# Varying an antibody against MazF, step by step

The target is MazF from Pseudomonadota, the toxin of the bacterial MazE–MazF toxin–antitoxin pair. The binder is an antibody Fv with a heavy and a light chain.

Target sequence: MPPMTSYRFGDIVLVPFPFSNLTESKQRPAVIVSPAAYQQARPDCILLAITSQIRAPLSYGEALIDDWKAAGLLKPSLFKPLIFTVEQSLIRRRLGALMQSDQETLGGIIRLIMQQGLSA

Starting antibody: VH: QVQLVESGGGVVRPGRSLRLSCAASGFSISYSTMNWVRQAPGKGLEWVAYIEALRGRKYYRDSVKGRFTISRDDSKNTLYLQMNSLRTEDTAVYYCARIRSIGGGPNQRLNWMRVWGLGTTVTVSS VL: DIVMTQSPLSLSVTPGEPASISCRSSQSLLYSNGISNLDWYLQKPGHSPQLLIYLGSLRASGVPDRFSGSGSGTEYTLKISRVEAEDVGVYYCMQSLQNSRTFGQGTKLEIK

In silico complex, binder last:
């Protein structure tokens, strides 16, 4: 059984957002996209941004988080194709985890935005 | 738990009308693109109509345009298919299905049908 | 409308042996970077369809790894590396490139 602080793909966490005002420490939800082996070997996590600012039609690489409440989010939310890293020690807490169907959507986004250099 | 349950099927004569319902639970249909797919006896799957998440744009297969209307009631979390001027060719099991989507750029979407209902049977016969 | 053509329409397989189902489209379904507007569904006897493969090759949650999807452009393949009794049913490919979605005719898989 992994430790409670071992983060996995699909975990929703509260992190300081890297592109907010540099003089303010704002906490934003984001989803872990790095595997547990990454977190075990390195001091950081790789994350994908989440926002509650929903506008139709959705832009390239955006997708609704259909089961946002079950995932531990407070508002209807979407994935944004904004990848960043945060030191694991800066994660405030785990809010929840994506339901399987939203993990499938996230996998599709990652394939869309990051597959360019890979063989099919 | 995410679930879709269709109802409203039955046996009717040609030219009559039926209204199908698809009750959704475990998610909000206003944030989902919703779909109707049918299957005639002994035949394959055939797309009928869908309604987009949020804005609610509607799309129909050519053979049902002007006869069928897809709609949803967000307060009841229910999808509908109003079927008018029914023909024997409309005899089928009707499924509702939830579409998941990723934005693919201008006028493009990547989507798939993740959740399907149990189906409701419509028989149109003389 | 995009025409989807499946081959074969019927397949009888000894348990443990591989199976392969092809799907051809009248237009390219390739989006970009190995992602295609092509899904595979299985309808088991007496059940509603279930998703197997999405975006050309991604396996849906809970689908065994003996199932794989491949292909690009106008040619796509679903493979089952070792057929099991629970794989019986009708397999459909579907394109979602156009608003007017279309399915292949279906491939019925039976155990020999």

Residues are numbered sequentially along each chain, without an antibody numbering scheme. The site on the target combines a loop running from Ile54 to Asp67 with a helix that includes Gln100 through Leu112. It offers acidic side chains (Asp66, Asp67, Glu104), a basic one (Arg111), small polar ones (Ser101, Thr105) and hydrophobic ones (Ile54, Ile109, Leu112). In the starting design, heavy CDR-H3 spans the loop and helix, heavy CDR-H2 meets the loop, and the light chain lies along the helix.

Every structure and outcome here is a computed prediction, with no experimental measurement behind it.

## 1. Light S61N

With light S61N, predicted affinity is essentially unchanged, so the starting design stays in place. Light Ser61, in CDR-L2, rests against target Gln100 and Glu104 and hydrogen-bonds to Glu104 through its backbone. Asparagine preserves all this and adds a hydrogen bond to the backbone of Gln100. The new bond may only repay the cost of taking its polar groups away from water.

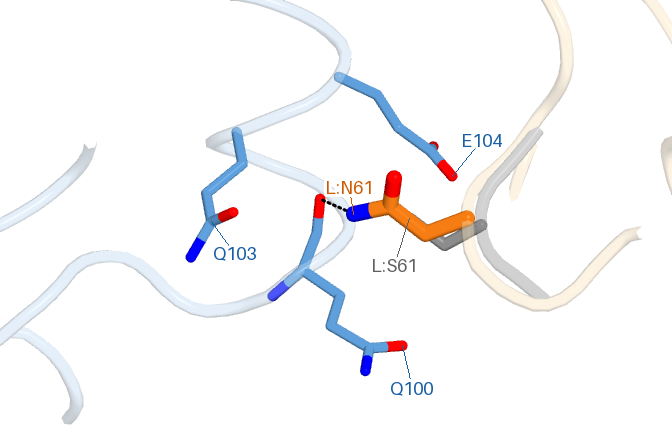
Light S61N beside target Gln100, Gln103 and Glu104, with the old side chain gray, the new one orange and the target's residues blue. Here and below, any dashes link polar atoms that lie close in one sampled model; some don't hold up in repeat predictions, and the text doesn't count them.

## 2. Heavy G103Q + G104I

Heavy G103Q + G104I comes out ahead in the prediction and becomes the best design so far. In CDR-H3, heavy Gly103 forms backbone hydrogen bonds with the backbone of target Gly61 and Glu62, while heavy Gly104 only grazes target Tyr60. Glutamine keeps those bonds and lays its side chain against target Leu58 and Ser59. Isoleucine settles against target Tyr60 and Leu112, although heavy Leu110 loses its own contact with Leu112.

The side chains plausibly fill space the glycines leave empty, and they may also stiffen CDR-H3. Since they arrive together, neither can take the credit alone.

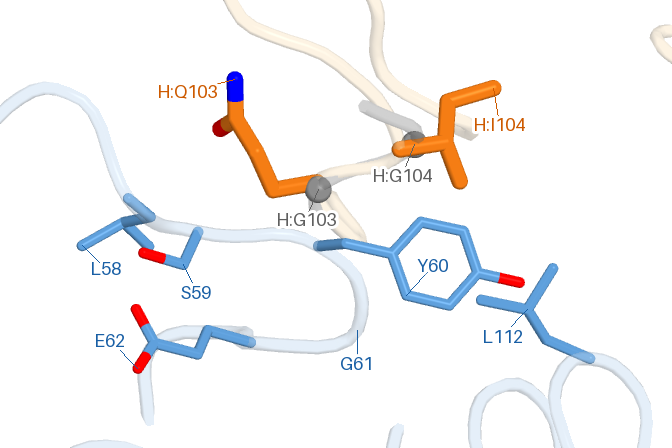
Heavy G103Q + G104I with target Leu58 through Glu62 and Leu112.

## 3. Heavy Q103L + light Y31W

The modelled interaction gets much weaker with heavy Q103L + light Y31W, and both are dropped. Heavy Leu103 retains the backbone bonds and the contact with target Leu58, but gives up target Ser59. In CDR-L1, light Tyr31 sits against target Leu112, which the bulkier tryptophan scarcely reaches. Nearby, the backbone of light Gly34 switches its hydrogen bond from target Arg111 to Gln115, and light Asn33 gains one to the backbone of target Leu112. This suggests that CDR-L1 shifts, though either mutation could account for the loss.

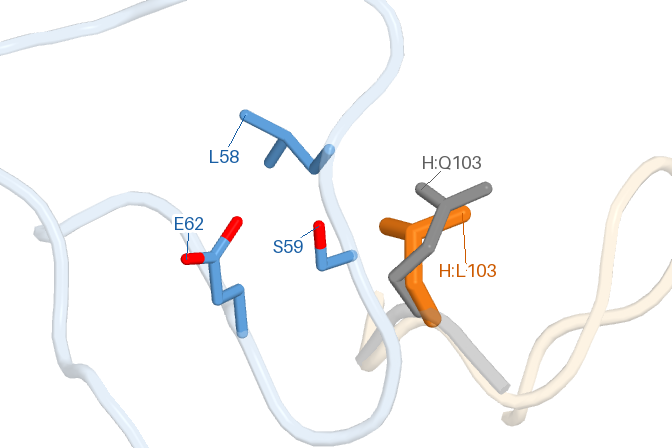
Heavy Q103L near target Leu58, Ser59 and Glu62.

## 4. Heavy Q103R

Predicted affinity decreases with heavy Q103R, so glutamine stays. Arginine keeps the contacts with target Leu58 and Ser59 and the backbone bonds to Gly61 and Glu62, and light Ser32 even gains a hydrogen bond to target Gln116. The contacts do not explain the decline. One possibility is that a long, charged side chain costs more to dehydrate and hold still here, with no salt bridge in return.

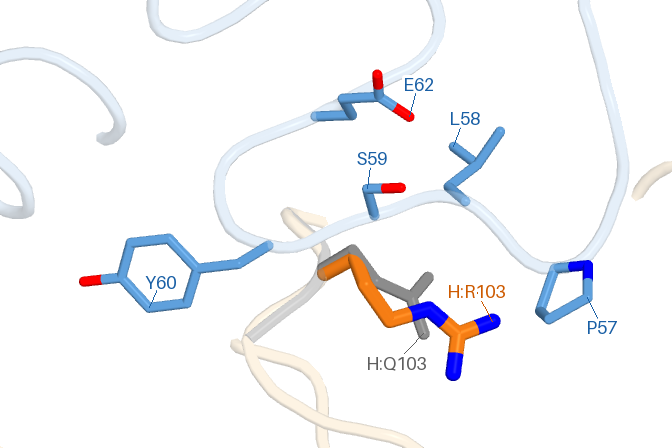
Heavy Q103R alongside target Pro57, Leu58, Ser59, Tyr60 and Glu62.

## 5. Light S32G

Light S32G is computed to be about neutral and is not kept. Light Ser32, in CDR-L1, only brushes target Gln116, and glycine has no lasting contact with the target. A side chain so marginal to the interface probably contributes little that can be lost.

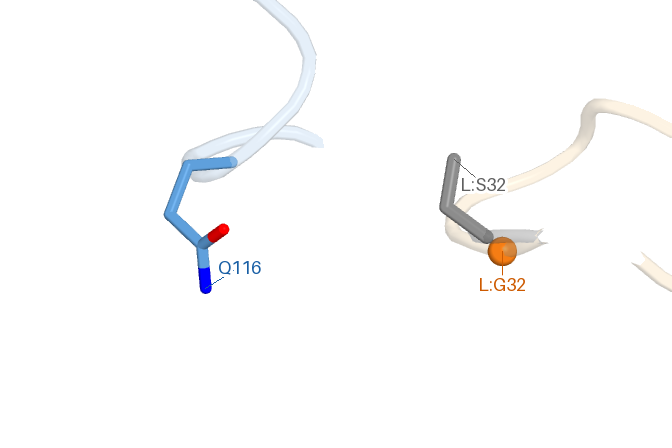
Light S32G and target Gln116.

## 6. Light I35K

Light I35K is inferior by the score, and the best design so far keeps its isoleucine. This CDR-L1 residue lies against target Arg111 and Leu112. Lysine holds on to Leu112 only, and the backbone hydrogen bond from light Gly34 to Arg111 disappears. A likely reading is that isoleucine suits the nonpolar stem of the arginine, whereas lysine brings a positive charge close to another one.

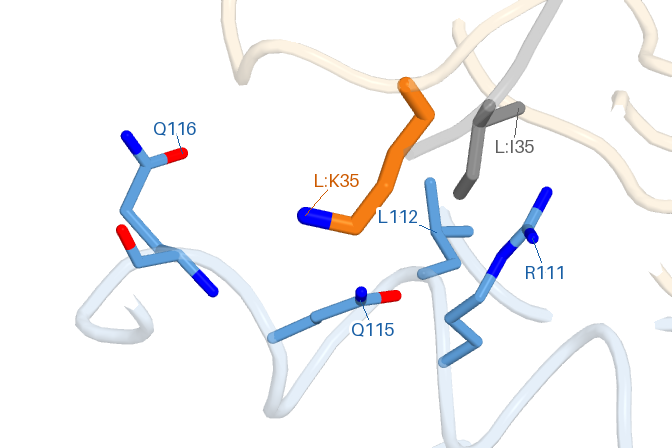
Light I35K among target Arg111, Leu112, Gln115 and Gln116.

## 7. Heavy R100L + light L58K

Together, heavy R100L + light L58K come out behind in the prediction and are set aside. Heavy Arg100, in CDR-H3, forms salt bridges with target Asp66, Asp67 and Asp102 and a hydrogen bond with target Ser101. Leucine still touches Asp66 and Ser101 but cannot bond to their polar groups. In CDR-L2, light Lys58 contacts target Arg111 just as light Leu58 does, now pairing like charges. Unsatisfied polar groups and repulsion are both plausible costs, and this step cannot separate them.

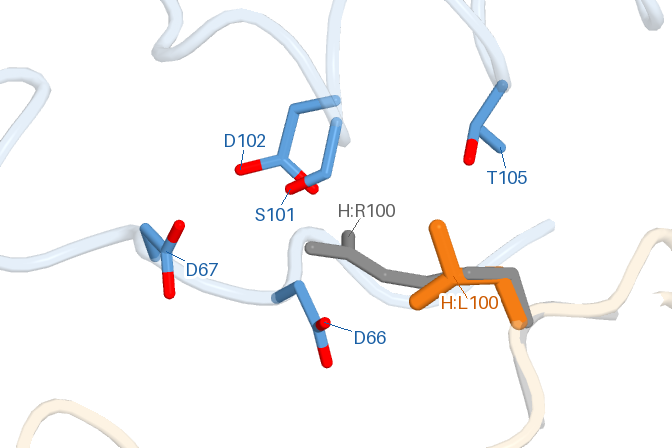
Heavy R100L with target Asp66, Asp67, Ser101, Asp102 and Thr105.

## 8. Heavy S32N + L54I

The pair heavy S32N + L54I is computed to be unfavorable, and neither mutation is retained. In CDR-H1, heavy Ser32 hardly reaches target Asp66, while asparagine presses against it. In CDR-H2, isoleucine meets the same target residues as heavy Leu54: Ile54, Ala56 and Leu64. No contact is lost, so the cause is unclear. Crowding near Asp66 or a poorer fit of isoleucine's branched shape could contribute.

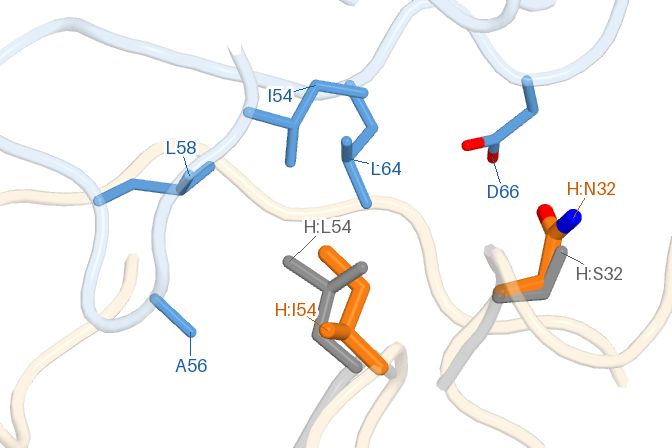
Heavy S32N + L54I near target Ile54, Ala56, Leu58, Leu64 and Asp66.

## 9. Light S57D

Light S57D leaves the modelled interaction about as strong as before, and serine remains. Light Ser57, in CDR-L2, hydrogen-bonds to target Arg111, and aspartate turns this into a salt bridge. Opposite charges attract, but a carboxylate is also more costly to strip of water than a hydroxyl, and the two effects may cancel.

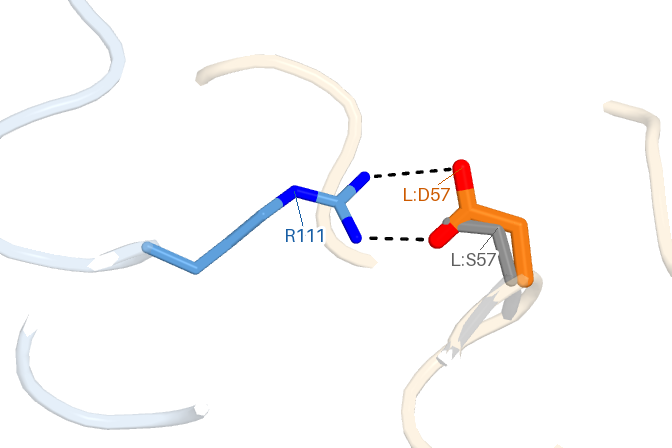
Light S57D next to target Arg111.

## 10. Heavy R100N

Predicted affinity increases with heavy R100N, which joins heavy G103Q + G104I in the best design so far. Arginine's salt bridges to target Asp66, Asp67 and Asp102 are gone. Asparagine instead hydrogen-bonds to both the side chain and backbone of target Ser101, and to target Thr105.

The neighbors adjust as well. Heavy Arg98 gains a hydrogen bond to target Ser101, heavy Arg114 comes to rest on that serine, and heavy Trp112 reaches target Glu104, while light Ser61 loses its hydrogen bond to Glu104. The short amide seems to let CDR-H3 sit closer to the helix. The lost salt bridges may be dispensable because heavy Arg98 already pairs with Asp66 and Asp67.

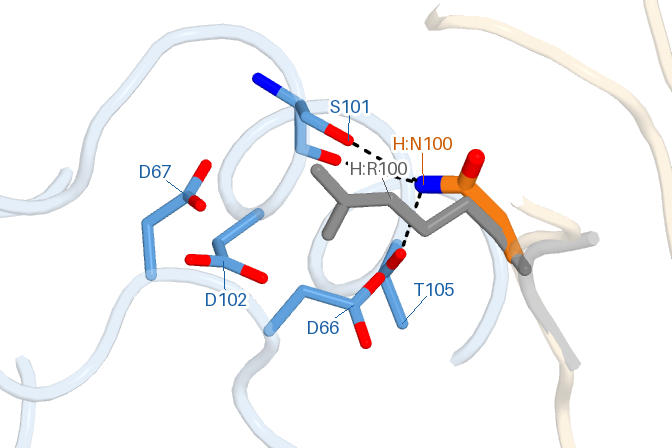
Heavy R100N with target Asp66, Asp67, Ser101, Asp102 and Thr105.

## 11. Heavy R55L + I102W

Heavy R55L + I102W falls far behind in the prediction and is discarded. Beforehand, heavy Arg55 in CDR-H2 lies over target Ala56 and Pro57, and heavy Ile102 in CDR-H3 nestles against target Gly61, Gly108 and Ile109. The variant cannot be placed reliably on the target, so its contacts are unknown. A side chain that lies against glycines is already near the target's backbone, which may leave no room for tryptophan. The mutation at heavy position 55 may share the blame.

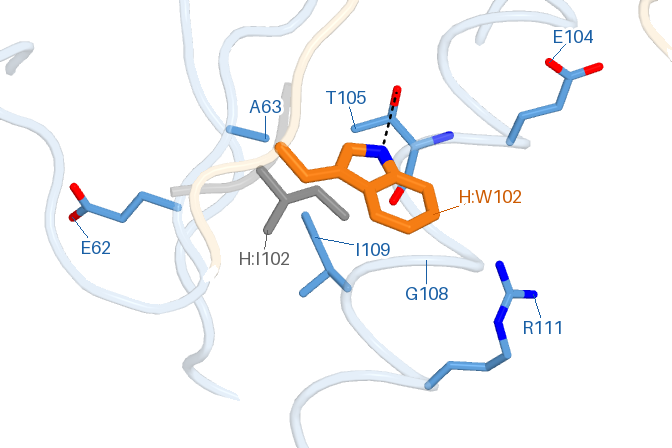
Heavy I102W with target residues including Glu62, Thr105, Gly108 and Ile109.

## 12. Heavy I104W + R114W

With heavy I104W + R114W, predicted affinity decreases sharply, and the design from step 10 stands. Both positions are in CDR-H3. Heavy Trp104 touches target Tyr60 and Leu112, as isoleucine does. Heavy Trp114 lies against target Gln100, Ser101 and Glu104, but lacks arginine's salt bridge to Glu104 and hydrogen bond to Gln100. Light Tyr31 also loses target Leu112, and light Gly34 loses its bond to target Arg111. Lost charge pairing and added bulk that displaces CDR-L1 could both matter.

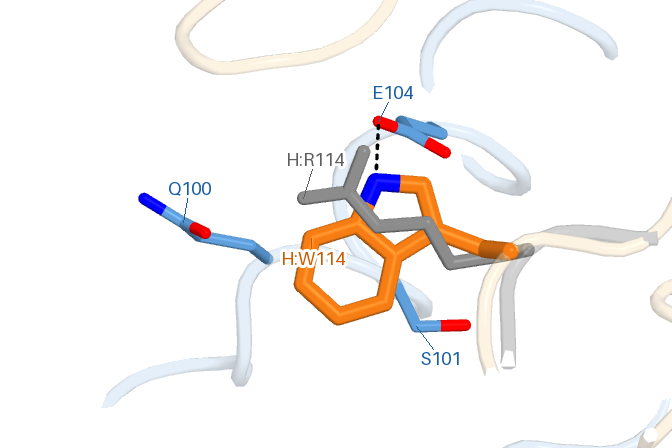
Heavy R114W beside target Gln100, Ser101 and Glu104.

## 13. Light L97Y + R101Y

By the score, light L97Y + R101Y roughly ties with the best design so far, and it is not adopted. Neither CDR-L3 position makes a persistent contact with the target before or after. That probably explains why two new aromatic rings and the removal of a charge matter so little.

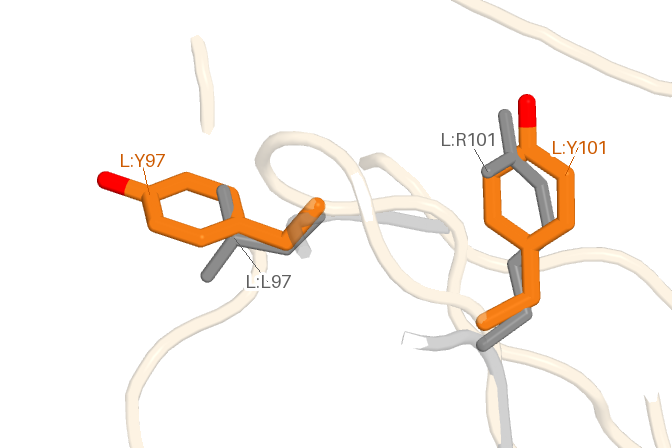
Light L97Y + R101Y, with no target residue close enough to draw.

## 14. Heavy R98Y + Q103N

Heavy R98Y + Q103N is computed to be strongly unfavorable and goes no further. Tyrosine touches and hydrogen-bonds to target Asp66, but forfeits heavy Arg98's salt bridges to Asp66 and Asp67 and its bond to target Ser101. Heavy Asn100 also loses its bonds to target Thr105 and the Ser101 backbone. Heavy Asn103, meanwhile, keeps glutamine's contacts and adds hydrogen bonds to the backbone of target Leu58 and Ser59. The lost contacts cluster around heavy position 98, which is suggestive, but neither mutation is tested alone.

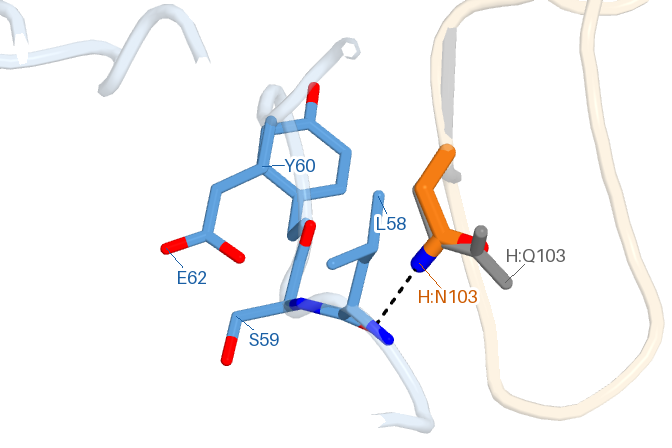
Heavy Q103N near target Leu58, Ser59, Tyr60 and Glu62.

## 15. Heavy I99T

Predicted affinity hardly moves with heavy I99T, so isoleucine is retained. Either side chain at this CDR-H3 position makes only glancing contact with target Asp66. Although both neighbors in the sequence bond to the target, this residue appears to take little part.

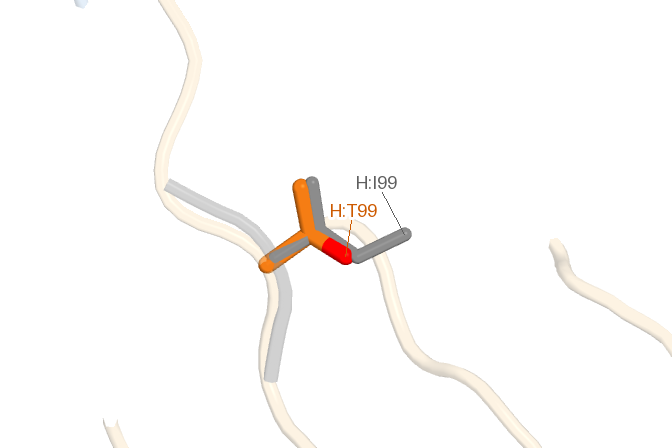
Heavy I99T, with no target residue near enough to be shown.

## 16. Light G56A

Light G56A comes out about level in the prediction and is not carried forward. Neither glycine nor alanine at this CDR-L2 position steadily engages the target. Light Ser61 stops resting against target Glu104, apparently at little cost, so the added methyl group seems to be tolerated.

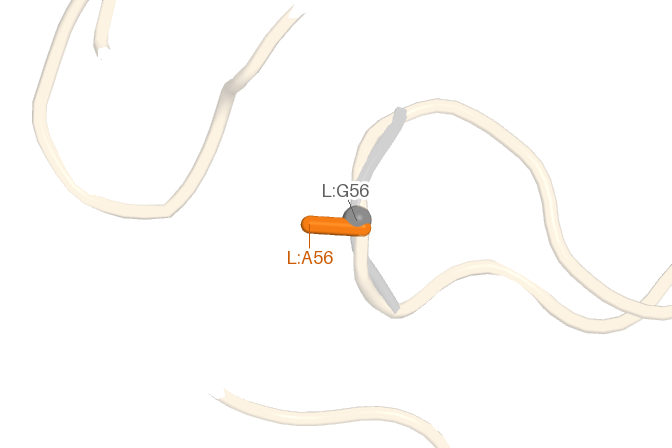
Light G56A, with no target residue within drawing range.

## The final design

The best design overall is the one from step 10, carrying heavy R100N + G103Q + G104I and an unchanged light chain. It is far superior to the start by the score, and its interface is predicted with confidence.

Final antibody: VH: QVQLVESGGGVVRPGRSLRLSCAASGFSISYSTMNWVRQAPGKGLEWVAYIEALRGRKYYRDSVKGRFTISRDDSKNTLYLQMNSLRTEDTAVYYCARINSIQIGPNQRLNWMRVWGLGTTVTVSS VL: DIVMTQSPLSLSVTPGEPASISCRSSQSLLYSNGISNLDWYLQKPGHSPQLLIYLGSLRASGVPDRFSGSGSGTEYTLKISRVEAEDVGVYYCMQSLQNSRTFGQGTKLEIK

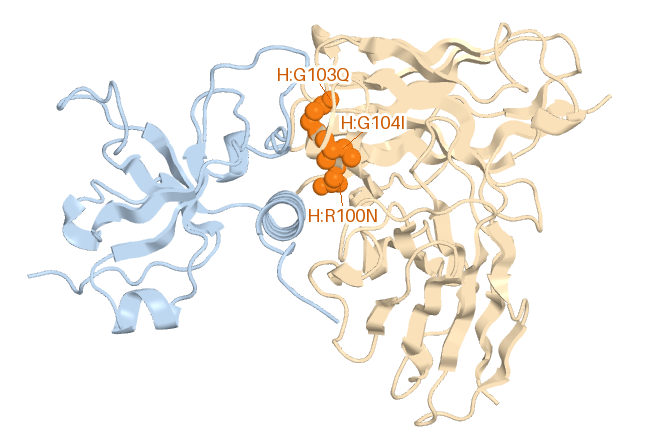
The whole final complex, with the target pale blue, the binder pale orange and the side chains that differ from the start as orange spheres.

## What this target wants from a binder

The predictions favor a CDR-H3 that engages both the target's loop and its helix. At heavy position 100, they prefer asparagine, a short amide bonding to target Ser101 and Thr105, over arginine and its salt bridges. They also prefer heavy Gln103 and Ile104, as a pair, over glycines: a neutral polar side chain beside target Leu58 and Ser59, and a medium-sized hydrophobic one on target Tyr60 and Leu112.

Around these, the favored model has positive charges at heavy Arg98 and Arg114, facing target Asp66, Asp67 and Glu104, and compact heavy Ile102 against the target's glycines. Heavy Leu54 covers a hydrophobic part of the loop, and light Tyr31 meets target Leu112. The evidence for keeping these comes from paired mutations, so it is less direct than that for hydrophobic light Ile35.

The predictions argue against lysine beside target Arg111 and arginine at heavy position 103. Every variant with a new interface tryptophan also fares much worse, though each carries a second mutation. Changes at the fringe make little difference, and an added hydrogen bond or salt bridge does not by itself ensure higher predicted affinity.